# Side-chain changes in a minibinder against a carboxypeptidase regulatory-like domain protein

The target is a carboxypeptidase regulatory-like domain-containing protein from Pseudomonadota, or possibly one domain of it: MKKGYCVFAGLLMICSQQVLAHGYEMFGDCIRQDAKTIRCTGGVNGKPLPGLRIDVLSDDDAILVRGRLDADGAFSFDTPAVPFYVLIEAKPGLVVEIDDWEID

The starting design is a helical minibinder of 84 residues: RSHVAEYAALYEALERFGPDSPETVAAFRRVLEAGLDPTPENVEAAGEVLELVDEFDADRESDEVYRAYIIIARFYARALRAQQ

In silico complex, binder last:
């Protein structure tokens, strides 16, 4: 029987901590919404998450746009005139990076 | 090359003076100037600093500190992926 949890008393606590820590997968995806606008979505375990930090930075790591994902787990911004990348962060160490050349 | 001492100094500065103090800004600069070598020790130390900075998220108003945080966060995420 596979229920996605461990129910033994002591092992339950250890197993639950291990499962919770292991089960976090962040995603991020950016698409060109029109000639001028890029729309990104992001979240964890396939679910879009409002409020996550999203930053657009130049190749020299200058902050071009600073934002937060909206109620749909999305954020739109104007296409920078310089090479850039997008960083979406759920928590320290749980980030996704999307380079400008990956965005269609 | 180990840069644990630079990360430890940054951690201490964050605890004592917060994220926007001149002492903390200087400590961030030293970490970045030392380089971002993805040794296991450096990666662990970076993670500890990032956790502490996240606790001060509302107080990160300086562009310099935030930029330094982003650079370290990206380094940490890339280093974790490389260990797979």
């Amino acid at each position: 029987m596979k229920k996605g949890y461990c129910v033994f008393a002591g092992l339950l606590m250890i197993c639950s901590q291990q499962v919770l820590a292991h089960g976090y997968e962040m995603f991020g995806d950016c698409i060109r919404q029109d000639a001028k606008t890029i729309r990104c979505t992001g979240g964890v375990n396939g679910k879009p998450l409002p409020g996550l930090r999203i930053d657009v930075l130049s190749d020299d790591d200058a902050i071009l746009v600073r934002g937060r994902l909206d109620a749909d787990g999305a954020f739109s911004f104007d296409t920078p005139a310089v090479p850039f990348y997008v960083l979406i962060e759920a928590k320290p160490g749980l980030v996704v990076e999307i380079d400008d050349w990956e965005i269609d | 090359r180990s840069h644990v001492a630079e990360y430890a100094a940054l951690y201490e500065a964050l605890e004592r003076f917060g994220p926007d103090s001149p002492e903390t800004v200087a400590a961030f600069r030293r970490v970045l100037e030392a380089g971002l070598d993805p040794t296991p020790e450096n990666v662990e130390a970076a993670g500890e600093v990032l956790e502490l900075v996240d606790e001060f998220d509302a107080d990160r108003e300086s562009d310099e500190v935030y930029r330094a945080y982003i650079i370290i966060a990206r380094f940490y995420a890339r280093a974790l992926r490389a260990q797979q």

The site is a strand surface bordered by loops. Target residues L57, Y85, L87 and V95 offer nonpolar surface among the acidic D55, D61, E89 and E97 and the basic R53 and R66. The binder lays helix 4 across this surface, while helix 3 meets the target loop at P92.

Every structure and binding outcome here comes from computation, and none from measurement. Each mutant is compared with the parent, the best design up to that point.

## R29L/R60E/Y66R

Binder R29 has no steady contact, and R60 lies near target R53. Binder Y66 rests against target R53, D55, I63 and R66, hydrogen-bonding to D55. Predicted binding is weaker for this mutant, which has no reliable placement. Losing the tyrosine's packing is a plausible cause, though the changes cannot be separated.

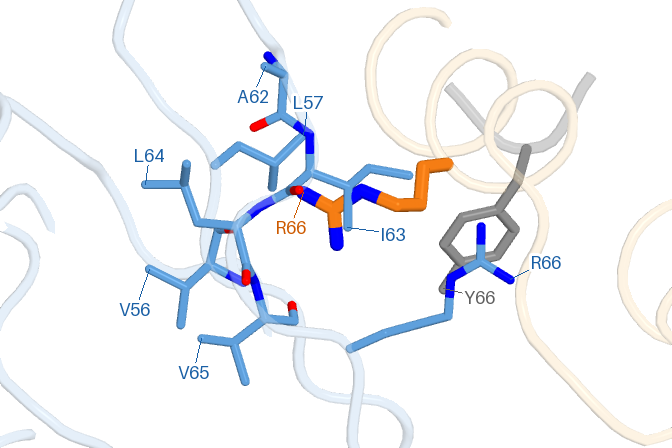
Y66R is overlaid on the parent's pose, with the old side chain gray, the new one orange, and target residues, including I63 and R66, blue. Throughout, dashed lines are the polar contacts of just the one model drawn; some don't hold up in repeat predictions, and the text doesn't count them.

## E15R/A58P/Y69R

Binder E15 and A58 make no lasting contact, while Y69 packs against target E89 and hydrogen-bonds to it. The combination is expected to help greatly and becomes the parent. Binder P58 now meets target R53 and forms a backbone hydrogen bond with target R66. Binder R15 remains unengaged, and R69 sits near the like-charged target R53. Proline may stiffen its loop, and added positive charge may suit the acidic site, but no single change can be credited.

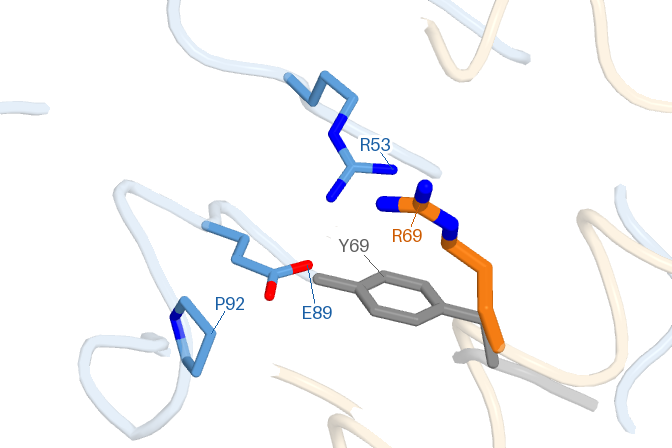
Y69R is shown with target R53, E89 and P92.

## A77I

Binder A77, in helix 4, lies against target V95. Isoleucine here is computed to be unfavorable. It still touches V95, but the binder shifts, gaining contacts that include a salt bridge from R69 to target E89 while losing hydrogen bonds to target R66 and the D61 backbone. The branched side chain probably needs more room than this spot offers.

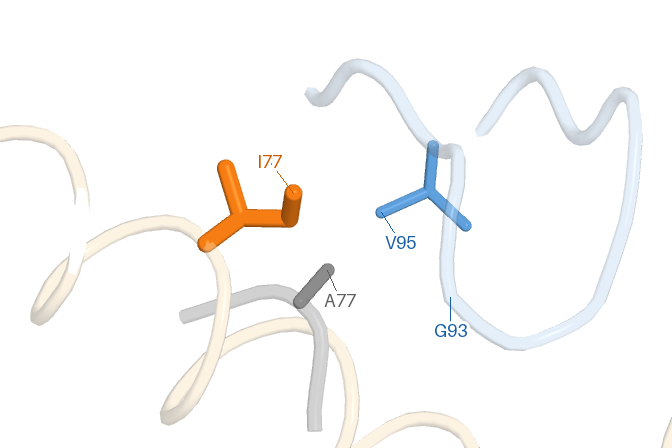
A77I appears beside target G93 and V95.

## R69Q/I70D/R74L

Binder R69 neighbors target R53, and I70 covers target L57. Binder R74 forms a salt bridge with target D61, hydrogen-bonds to Y85 and lies along L87 and E97. By the model, the mutant is far less likely to bind, and no convincing complex emerges. Placing a carboxylate against leucine and removing a salt bridge could both contribute.

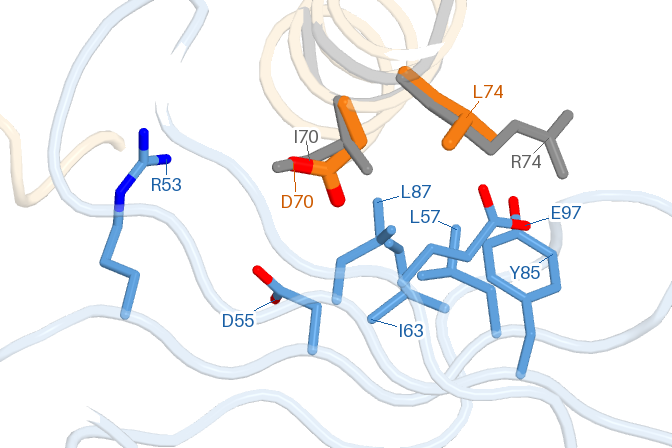
R74L and I70D are overlaid on the parent's pose near target L57, Y85, L87 and E97.

## L80Q

Binder L80 only grazes target G93. The change is expected to hurt. Glutamine holds no steady contact, and so small a loss at the interface does not readily explain the result.

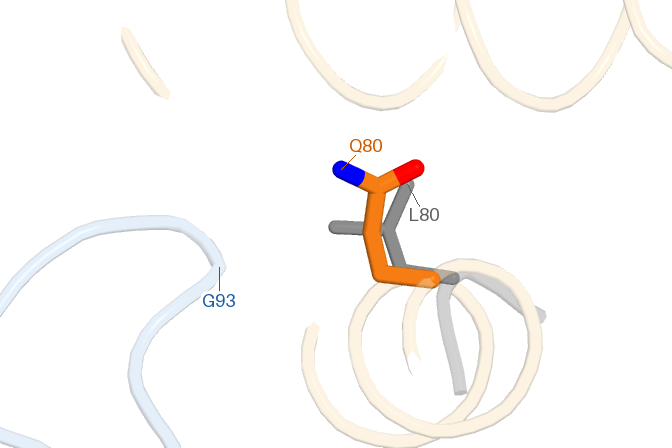
L80Q is shown with target G93.

## P58D/R69L/R78K

Binder P58 contacts target R53 and R66, binder R69 is close to target R53, and binder R78 pairs with target E97. Predicted binding is much weaker, with no dependable pose. Lysine keeps the positive charge, so suspicion falls more on the lost proline and the charge removed at position 69, though neither is tested alone.

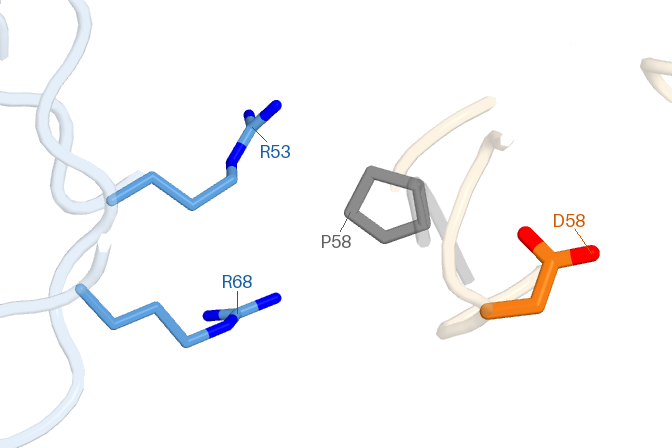
P58D is placed on the parent's pose beside target R53 and R68.

## L50R/D63I/I71Y

Binder L50 sits against target P92, D63 brushes target R66, and I71 touches target D61. Together the changes are computed to be strongly unfavorable, leaving the placement uncertain. Arginine may be a poor substitute for leucine against a nonpolar proline ring, but the other changes may also matter.

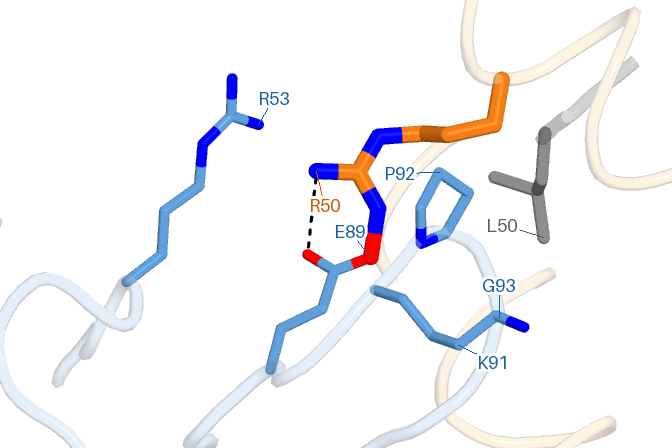
L50R appears among target R53, E89, K91, P92 and G93.

## E51R

Binder E51, in helix 3, leans on target P92. Predicted binding is stronger with arginine, and this mutant becomes the parent. R51 itself scarcely reaches P92. Elsewhere, binder R69 gains a salt bridge to target E89 and packing against target R53, binder D54 leaves P92 and approaches E89, and binder P58 loses its backbone hydrogen bond. The benefit thus seems indirect, perhaps through better seating of R69 or a better overall charge match.

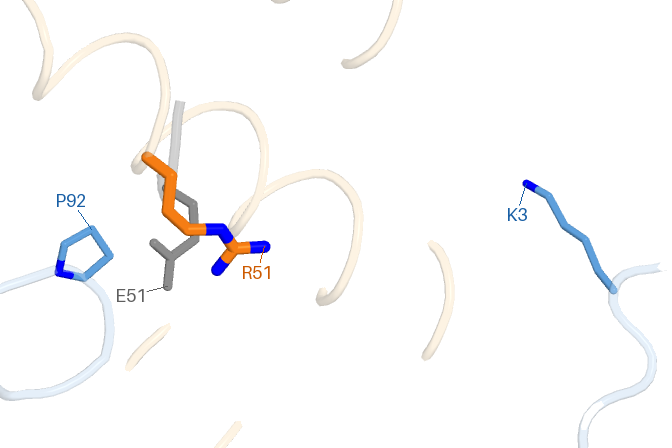
E51R is shown with target K3 and P92.

## L50M

The parent's L50 packs against target P92. Methionine makes the design less likely to bind, by the model. It keeps that contact, and binder D54 and P58 settle against target P92 and R53 respectively, but binder R69 loses its packing on R53. Leucine's compact, branched shape may position helix 3 better than a flexible chain does.

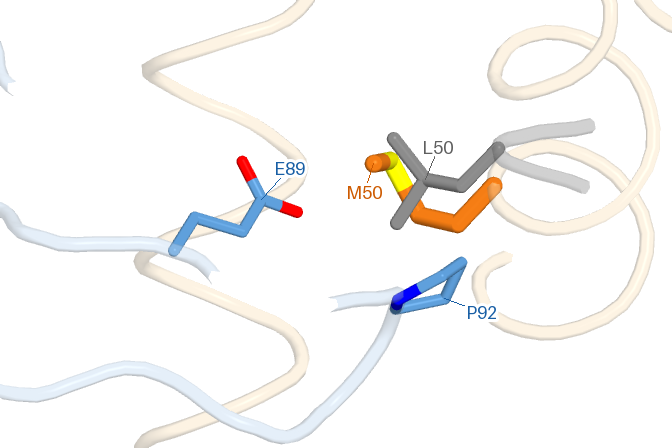
L50M appears beside target E89 and P92.

## R51P/Y76Q/L80F

Binder Y76 covers target P92 and G93, which binder R51 and L80 respectively touch only lightly. These changes are expected to hurt badly, and the model finds no credible pose. Proline may distort helix 3, while glutamine removes an aromatic face from the target loop.

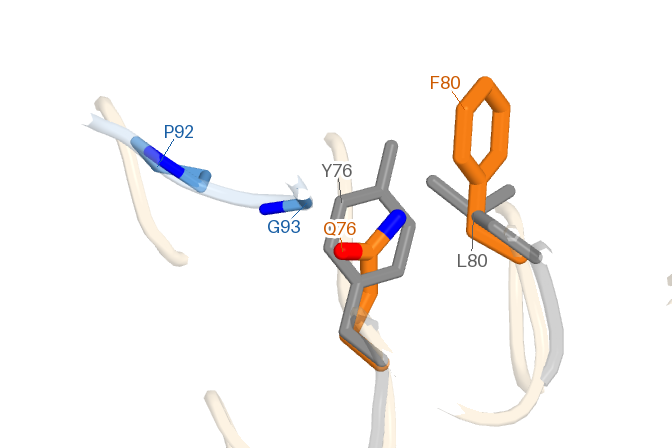
Y76Q and L80F are overlaid on the parent's pose at target P92 and G93.

## L50R/I71M/R78L

Binder L50 and I71 rest on target P92 and D61 respectively, and binder R78 forms a salt bridge with target E97. Predicted binding is far weaker, and the complex is poorly defined. L50R again accompanies a large decline, although removing the charge opposite E97 is also a reasonable explanation.

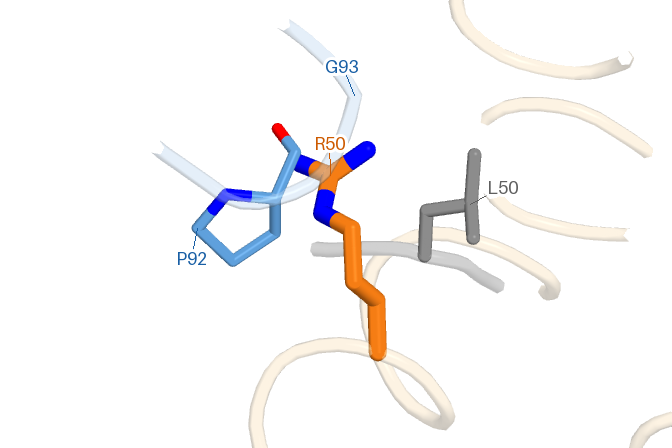
L50R is shown with target P92 and G93.

## L50P

This change replaces only the binder leucine that meets target P92. It is computed to be highly unfavorable, with no trustworthy placement. Proline lacks the amide hydrogen needed within a helix, so it probably disturbs helix 3 as well as removing leucine's packing.

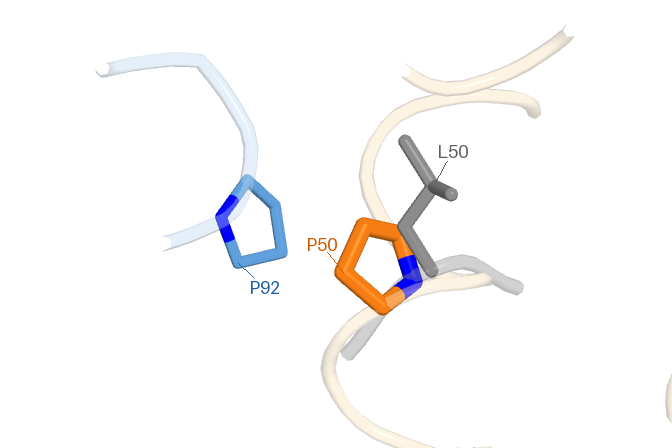
L50P is placed on the parent's pose next to target P92.

## R69M/I71M/Y76G

Binder R69 pairs with target E89 and lies against R53. Binder I71 touches target D61, and Y76 covers target P92 and G93. The model rates the mutant much less likely to bind and cannot place it with confidence. A lost salt bridge, a lost ring and glycine's tendency to loosen helices may all play a part.

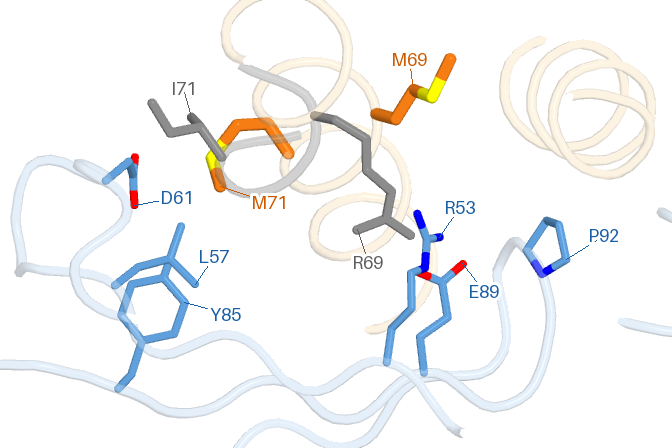
R69M and I71M appear with target residues including R53, D61 and E89.

## R74T

Binder R74 forms salt bridges with target D61 and E97, hydrogen-bonds to Y85 and packs along Y85 and L87. With threonine, predicted binding is much weaker. The new side chain only skims target L87 and E97, and is apparently too short, as well as uncharged, to sustain the network.

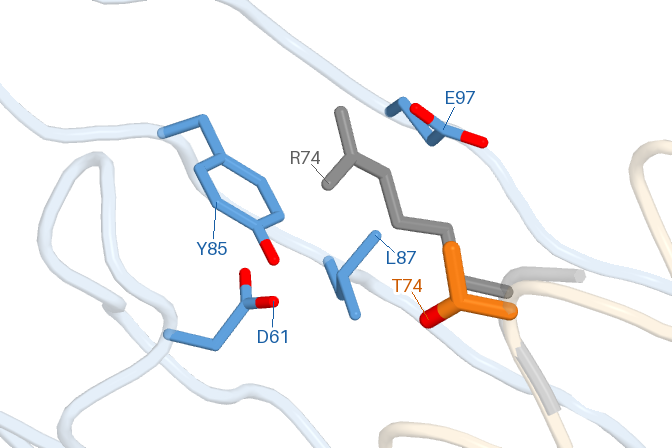
R74T is shown among target D61, Y85, L87 and E97.

## Y66D

Binder Y66 hydrogen-bonds to target R53 and D55 and also rests against target I63 and R66. Aspartate is expected to hurt. It forms a salt bridge with target R66 but gives up the tyrosine's other partners. That ion pair, even with new packing elsewhere on target P92 and I63, seems not to replace the ring's broad contact.

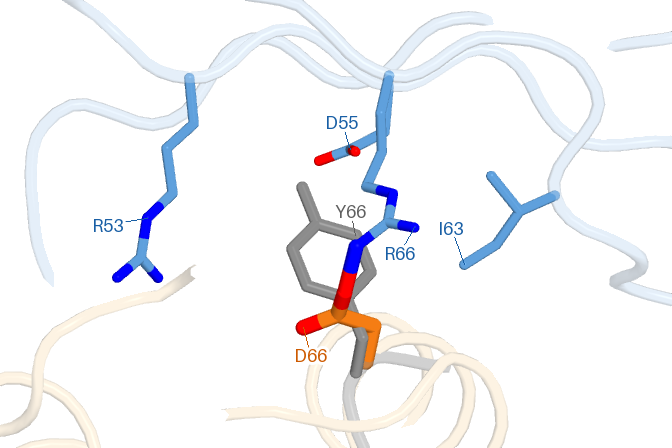
Y66D appears with target R53, D55, I63 and R66.

## R74H

The parent's R74 links target D61, Y85, L87 and E97. Histidine is computed to be very unfavorable and yields no reliable pose. Like threonine, it is shorter than arginine, and it is mostly neutral, suggesting that this position needs reach, positive charge or both.

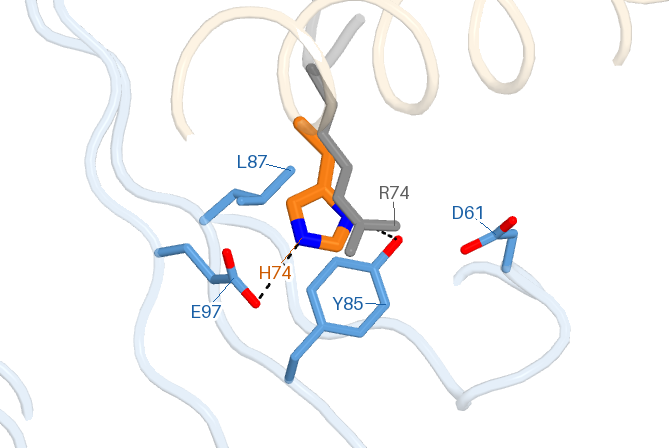
R74H is shown among target D61, Y85, L87 and E97.

## What the target wants from a binder

The best design carries E15R/E51R/A58P/Y69R, and its predicted binding is far stronger than that of the starting design: RSHVAEYAALYEALRRFGPDSPETVAAFRRVLEAGLDPTPENVEAAGEVLRLVDEFDPDRESDEVYRARIIIARFYARALRAQQ

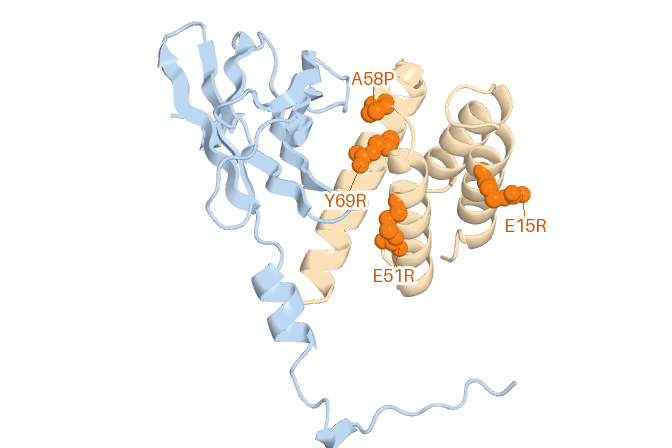
The final complex has the target in pale blue, the binder in pale orange, and side chains that differ from the start as orange spheres.

The predictions favor a helix 4 that presents arginines to the target's acids. The clearest case is binder R74, which spans target D61 and E97 while contacting Y85 and L87. Binder R69 and R78 pair with target E89 and E97 respectively, though neither position is changed alone. At the edge of the interface, binder position 51 does better with arginine than glutamate.

Around these charges, the model prefers closely fitted side chains. It favors binder Y66 across target R53, D55, I63 and R66, binder L50 against target P92, a small alanine at 77 opposite target V95, and leucine over glutamine at 80. Binder I70, I71 and Y76 add packing, and P58 belongs to a favorable combination, but their individual contributions remain unresolved.

The predictions argue against short or neutral residues at binder position 74, aspartate at 66, extra bulk at 77, and methionine or especially proline at 50. They also suggest that a new salt bridge need not compensate for lost packing or a shifted pose.